Substitutions in a minibinder against Fas apoptotic inhibitory molecule

Target, Fas apoptotic inhibitory molecule from Bdelloidea: MGDIAGRWQVVLADGIHTVEFEHGTTSGKRVIRVDNNEVLRHSWLFKLVGTETFKIGTHKCTITIEAVDNFAYEYSLEVDGTPLEKFNKNRSKISRTWILTLDGVDYRVVFEKDTVHLWVNGQIIEAEVNFTDYGTETVFEINGHPAVLKAGSSNHPRSGIQHNLFVDGCLVPQADESEIQ

Starting minibinder, 71 residues: SKKRKYITPAQMNREAVRLTRRIQELRRQEREAEEAGGGEDEGVRRRRQREIEELRRQLRELFDIADEQAQ

Predicted complex (target, then binder):
Amino acid sequence: MGDIAGRWQVVLADGIHTVEFEHGTTSGKRVIRVDNNEVLRHSWLFKLVGTETFKIGTHKCTITIEAVDNFAYEYSLEVDGTPLEKFNKNRSKISRTWILTLDGVDYRVVFEKDTVHLWVNGQIIEAEVNFTDYGTETVFEINGHPAVLKAGSSNHPRSGIQHNLFVDGCLVPQADESEIQ
Amino acid sequence: SKKRKYITPAQMNREAVRLTRRIQELRRQEREAEEAGGGEDEGVRRRRQREIEELRRQLRELFDIADEQAQ
């Protein structure tokens, strides 16, 4: 809150992770928290600028502290060497996300196009896949509700490959997480 | 310097199915090897992982081509 110098959200298939960074502009203190868990602490450092690295799962993250005036600083986050905004935007190109509420419970469903992993609230789902001339149909359940992910291209020449999630037979609108910071 | 070809919807579907089916077969083999307690040869495991990574690259390229054609 008052001590936080930077706050970012990293969009991953297992969830959206919150990174909080504390910086003491006199003491050189540096504290990094991921999802409210402290992952790095330097209570005092001679250097007031520089970088700190940490991991979220397999992803290497780097916070950079730059001086912009006397005792004024700018903070940025990179994930796997890519600035956060670009990283989150790139994630939306290689995955599709759906957010829905069933029986009063919120669900985040993620399909990673390149790994062919299907995630429901941070858990990978092992599901039956049917193969057709029109693409794939992944059949599963979300808390007992029947669900089908249909992936394929229509007869329209410029349709591309569509990924459509149906739950209880109803199409779920795709969520847009590309602008998360 | 080779130019990307146009890919029909039917070709897109067949290629997506081919790649997905192979990736899932390899993931099944991986799970079975893990359940068997890790007695699998290291060279076999590394080769399987490299094939999965190559198939993932091909899927990404297919989706990129499909997105470009849809614009």

All structures and binding effects described here were computed, and none was measured.

The site combined target strand residues, including Val116, Val129, Phe131 and His163, with loops at Lys113 to Thr115, Thr132 to Gly135 and Ser153 to Ile161. Binder helix 1 ran from target Ser153 past Phe131 to Glu126, while helix 2 lay along Lys113 to Thr115 and Ile161. Each variant was made from the best design at the time, called the parent sequence.

The complex formed by the target and the binder bearing M12D was predicted to be looser than with the parent sequence. Met12, in binder helix 1, had rested against target Ser153, Gly160 and Ile161. The variant could not be placed reliably, but burying a short, charged side chain beside Ile161 would plausibly be costly. Met12 was kept.

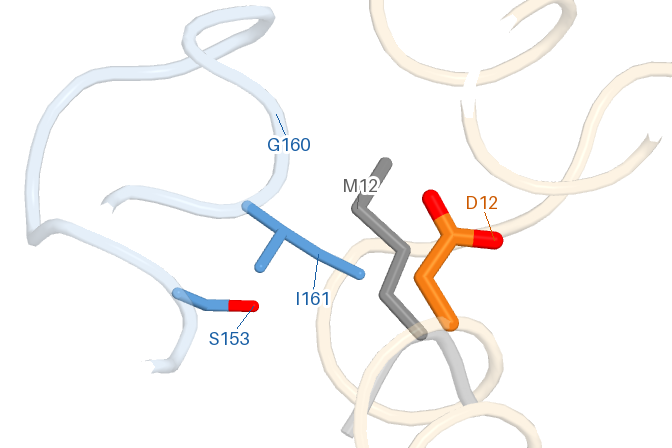
M12D beside target Ser153, Gly160 and Ile161, with the old side chain gray, the new one orange and target residues blue. Each close-up shows one of several predicted models, with close polar atoms joined by dashes; the text goes by what most predictions agree on, which may be fewer bonds.

Effect on affinity, F63Y: none expected. Phe63, in binder helix 2, contacted target Lys113, Ile161 and His163. Tyrosine preserved these contacts and added a hydrogen bond to His163, which perhaps only repaid the cost of taking its hydroxyl out of water. Phe63 stayed.

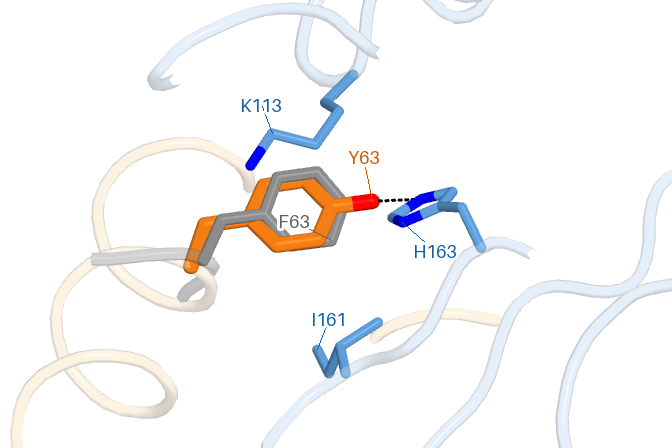
F63Y with target Lys113, Ile161 and His163.

L59F yielded a binder predicted to grip the target far more firmly than the parent sequence. Leu59, in binder helix 2, had met only target Asp114, whereas the ring also reached Val116. Elsewhere, binder Arg56 gained a salt bridge to Asp114, while binder Gln24 and Ala66 eased away from target Val129 and Gly160, respectively. Covering nonpolar Val116 probably helped, as may the new charge pair. L59F was carried forward.

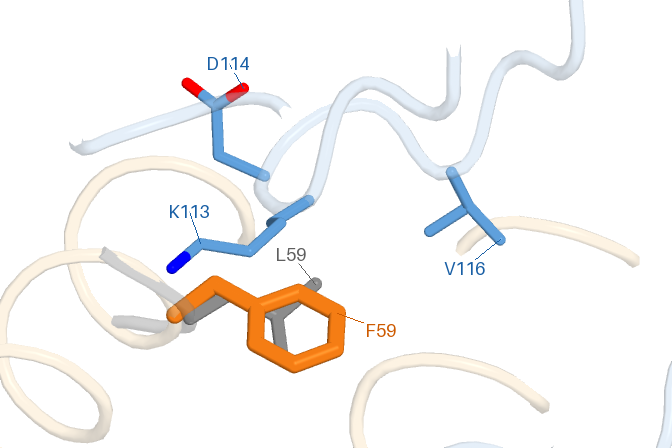
L59F with target Lys113, Asp114 and Val116.

With F59R, the modelled complex was much looser than with the parent sequence. The binder's ring had covered target Asp114 and Val116, and no dependable arrangement emerged for arginine. Despite the nearby acid, this position appeared to need nonpolar bulk more than a complementary charge. Phe59 was retained.

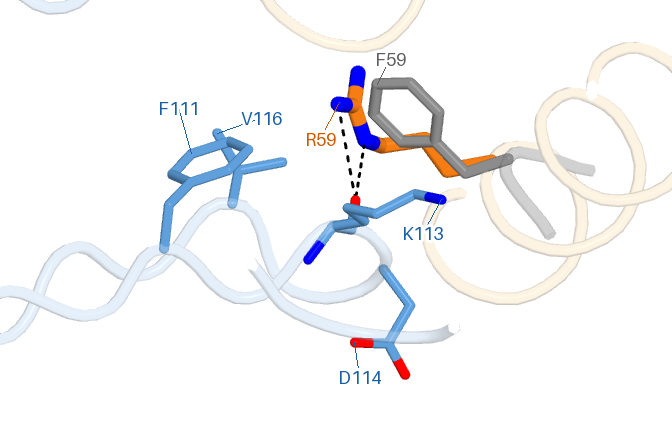
F59R with target Phe111, Lys113, Asp114 and Val116.

Predicted effect on affinity, A70Q: detrimental. Ala70, at the end of binder helix 2, had grazed target Arg158 and Gly160. Glutamine settled against Ser159 and Gly160, and binder Tyr6 and Pro9 picked up target Pro157. However, binder Met12, Thr20 and Ala66 lost their respective contacts with target Ser153, Thr136 and Ile161. The larger residue may have traded central packing for contacts at the rim. Ala70 stayed.

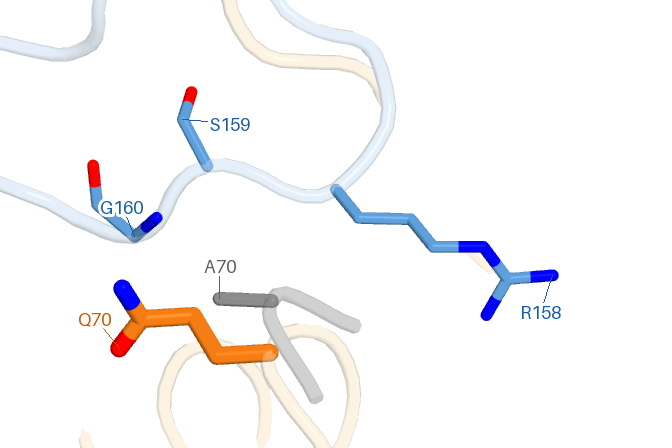
A70Q with target Arg158, Ser159 and Gly160.

R21L gave a binder expected to hold the target far less firmly than the parent sequence. Arg21, in binder helix 1, had lain against target Phe131, and the variant's placement was uncertain. Arginine can offer an aromatic ring both a long aliphatic stem and a flat cationic tip, a combination that leucine may have been unable to replace. Arg21 was kept.

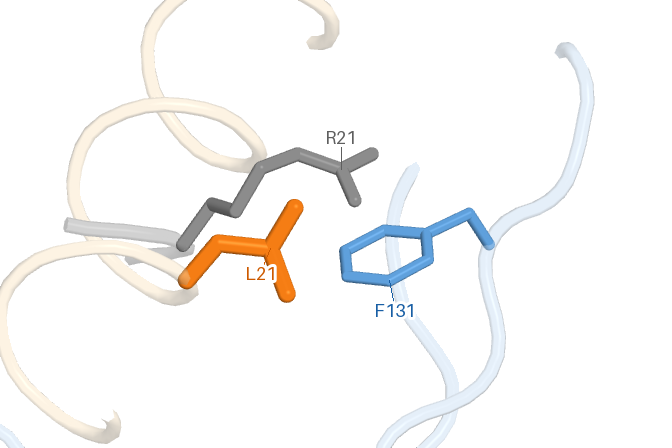
R21L with target Phe131.

The complex bearing Q24S was computed to be far looser than that of the parent sequence. Gln24, in binder helix 1, only brushed target Val116 and Val129, and serine made no lasting contact. A short polar side chain may have left these valines uncovered, although so small a contact change hardly explained the size of the effect. The substitution was dropped.

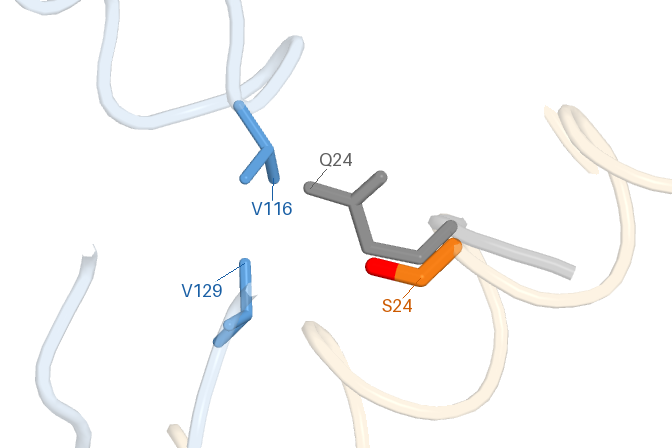
Q24S with target Val116 and Val129.

Expected effect on affinity, P9Y: strongly detrimental. Pro9, early in binder helix 1, skimmed the target loop from Ser153 to His156. The tyrosine variant gave no trustworthy structure of the complex. Its ring may have crowded the loop, or proline's rigidity may have helped shape the start of the helix. Pro9 remained.

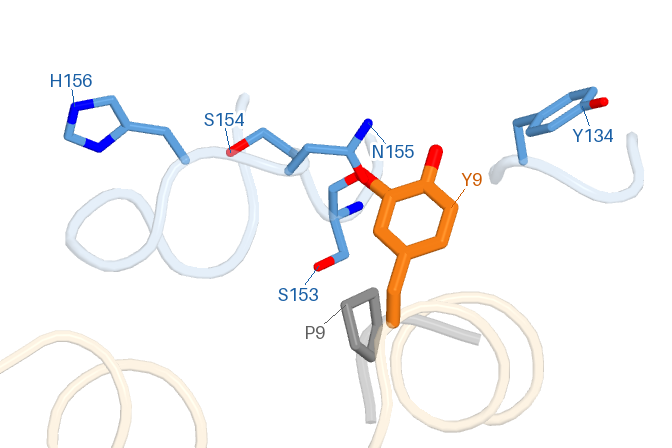
P9Y with target Tyr134 and Ser153 to His156.

Q24L produced a binder predicted to grip more firmly than the parent sequence. Where binder Gln24 had made only glancing contact, leucine packed against target Val116 and Val129. Binder Thr20 also reached Val116, and Ala66 regained target Gly160. Together with the serine result, this suggested that the valines favored a nonpolar side chain long enough to reach them. Q24L joined L59F in the parent sequence.

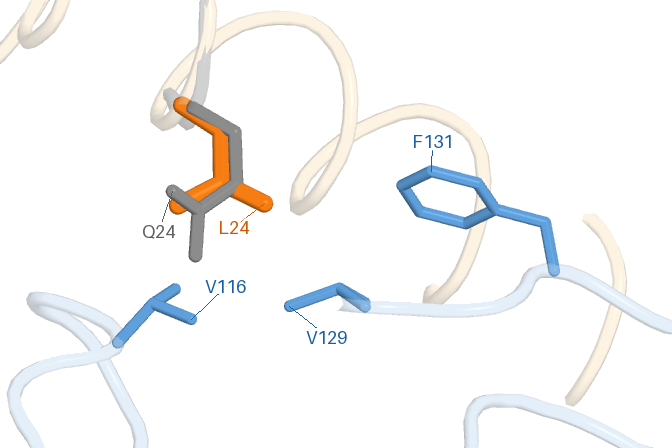
Q24L with target Val116, Val129 and Phe131.

The complex formed with the A16L binder was predicted to be tighter than with the parent sequence. Ala16, in binder helix 1, had no persistent partner, whereas leucine extended to target Ala151. Binder Ile23 and Arg60 also gained contacts with target Thr115 and Ile94, respectively. Leucine probably filled spare room above the small target residue while remaining well suited to a helix. A16L was carried forward.

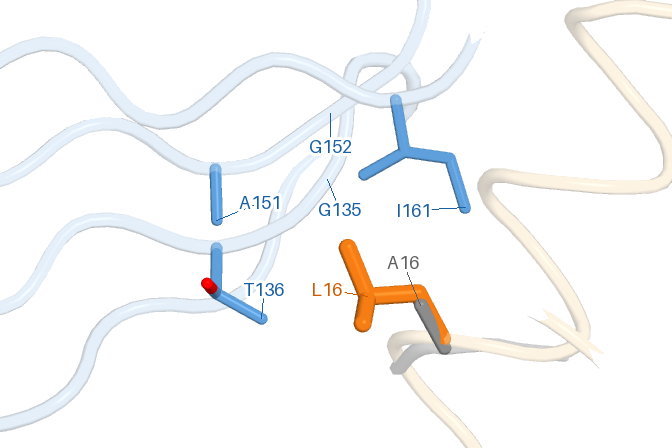
A16L with target Gly135, Thr136, Ala151, Gly152 and Ile161.

Effect on affinity, R27S: none predicted. Arg27, in binder helix 1, hydrogen bonded to the backbone of target Thr115 and Val116 and leaned on His117. Serine maintained none of this. Water may have satisfied those backbone groups about as well as the flexible arginine did. The parent sequence was unchanged.

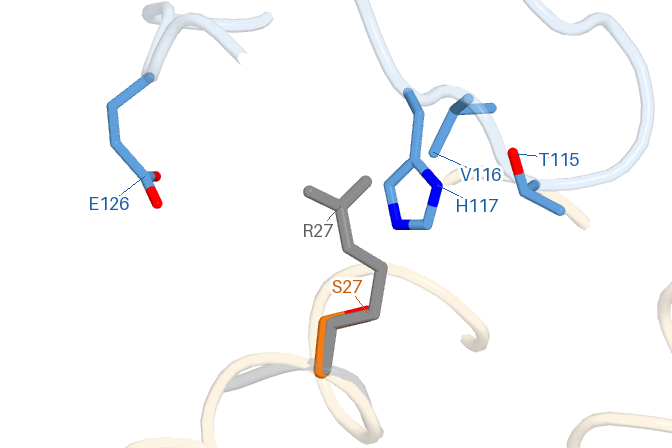
R27S with target Thr115, Val116, His117 and Glu126.

R56A yielded a binder expected to grip about as firmly as the parent sequence. Arg56, in binder helix 2, lay against target Asp114 and Thr115 and formed a salt bridge with the aspartate. Alanine kept only the packing against Asp114, and binder Met12 and Leu24 lost touch with target Gly160 and Val116, respectively. The salt bridge therefore seemed dispensable, as charge pairs open to water often are. Arg56 stayed.

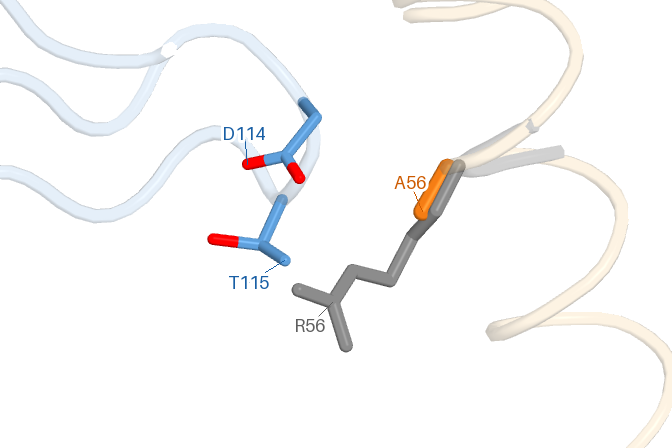
R56A with target Asp114 and Thr115.

With F63L, the modelled complex was about as tight as with the parent sequence. Leucine at this binder position still met target Lys113 but gave up Ile161 and His163. Binder Asn13 also lost target Gly152, and Ile23 lost target Thr115. Since tyrosine had been neutral too, the position appeared to accept various large, mostly nonpolar side chains. F63L was not adopted.

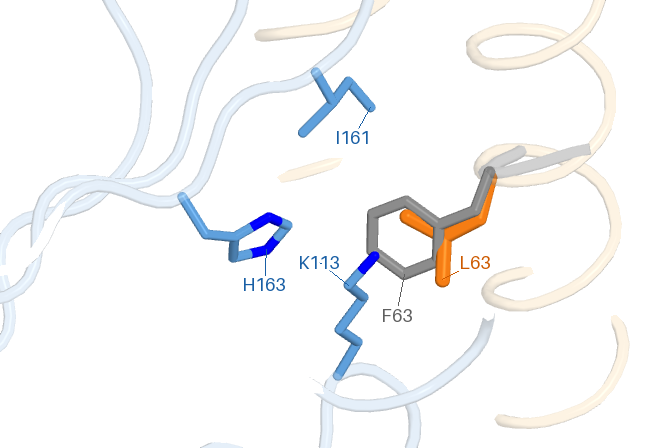
F63L with target Lys113, Ile161 and His163.

Effect on affinity, Q71V: none expected. Gln71, the binder's last residue, had hydrogen bonded through its backbone to target Arg158, whereas valine packed against that arginine instead. Chain ends tend to be mobile, which may be why neither arrangement had an advantage. Gln71 was kept.

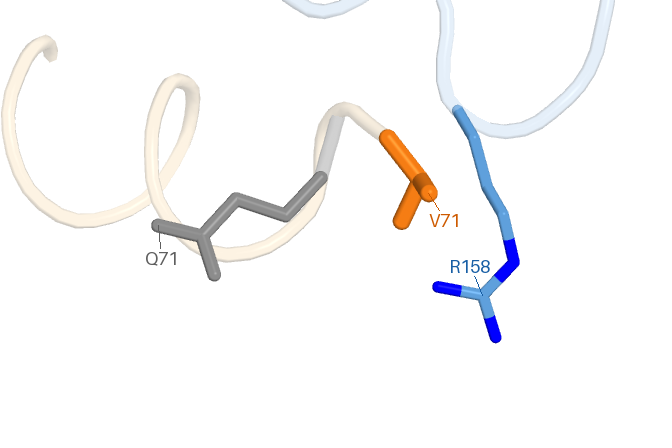
Q71V with target Arg158.

L62I gave a binder computed to hold the target about as firmly as the parent sequence. Leu62, in binder helix 2, sat against target Ile161. Isoleucine made only marginal contact there, and binder Met12 lost target Gly160. Preserving size and nonpolar character was apparently enough despite the different branching. Leu62 remained.

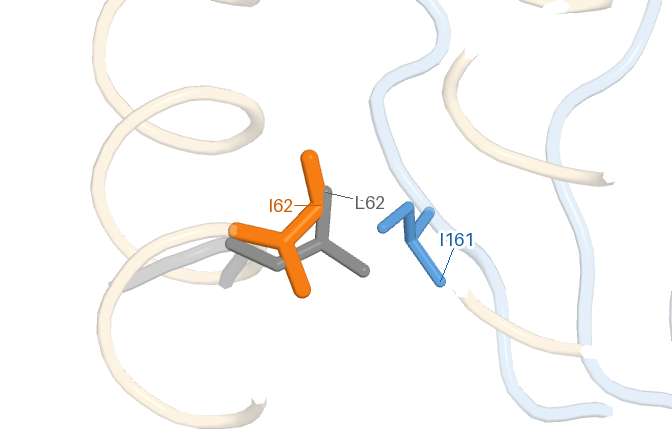
L62I with target Ile161.

The complex bearing R56E was predicted to be about as tight as that of the parent sequence. The binder's glutamate touched target Thr115 but lost both the packing and the salt bridge with Asp114. As with alanine, binder Met12 and Leu24 slipped off target Gly160 and Val116. Tolerance of a reversed charge strengthened the inference that this salt bridge contributed little. Arg56 was retained.

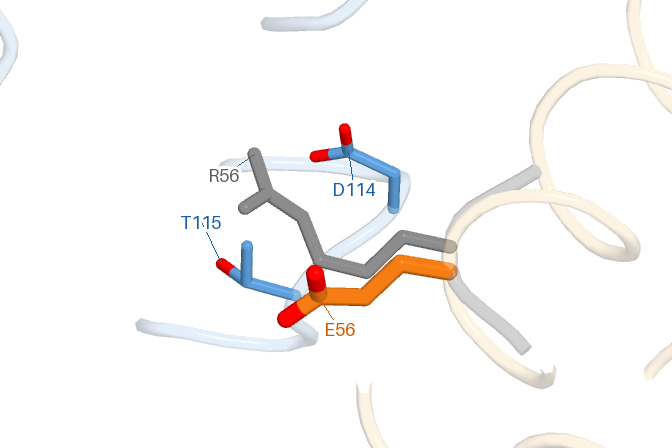
R56E with target Asp114 and Thr115.

Effect on affinity, V17S: none predicted. Val17, in binder helix 1, contacted target Phe131 and Gly135. Serine kept only Phe131, and binder Leu24 lost target Val116. The position may have been exposed enough to accommodate a small polar group. Val17 stayed.

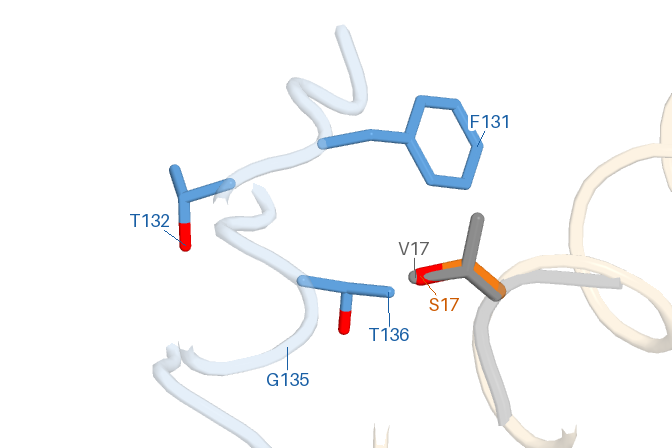
V17S with target Phe131, Thr132, Gly135 and Thr136.

The best design overall carried A16L+Q24L+L59F. It was predicted to bind far better than the starting minibinder, and its interface was modelled with confidence.

Final sequence: SKKRKYITPAQMNRELVRLTRRILELRRQEREAEEAGGGEDEGVRRRRQREIEELRRQFRELFDIADEQAQ

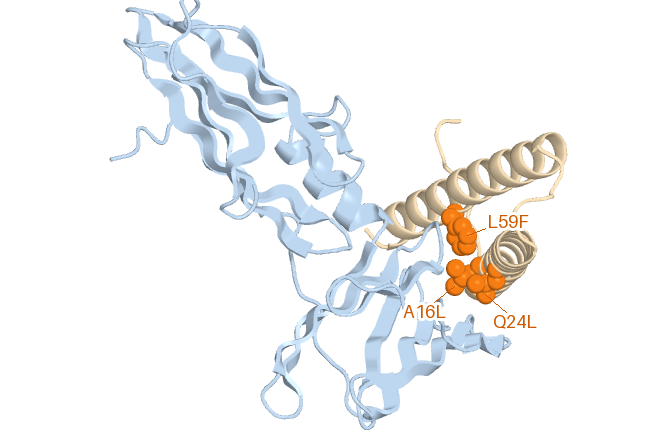
The whole final complex, with the target pale blue, the binder pale orange and the side chains changed by A16L+Q24L+L59F as orange spheres.

Taken together, the predictions favored nonpolar side chains large enough to reach the target's strands: binder Leu16 at target Ala151, Leu24 across target Val116 and Val129, and Phe59 beside target Asp114. The phenylalanine gave the largest predicted gain and reached Val116 when introduced, although only its Asp114 contact persisted in the final model. They also favored keeping binder Met12 against target Ile161, Arg21 against target Phe131, and compact Pro9 and Ala70 beside the target's long loop, though each was compared with just one alternative.

The changes to avoid, according to the predictions, were charge at binder positions 12 and 59, a short polar residue at 24, leucine at 21, and added bulk at 9 or 70. Binder positions 17, 27, 56, 62, 63 and 71 tolerated the substitutions tried, one at a time. Adding a hydrogen bond at 63, or removing polar links at 27 or 56, left predicted affinity about the same, so well-placed nonpolar packing appeared to matter more to this target than those polar contacts.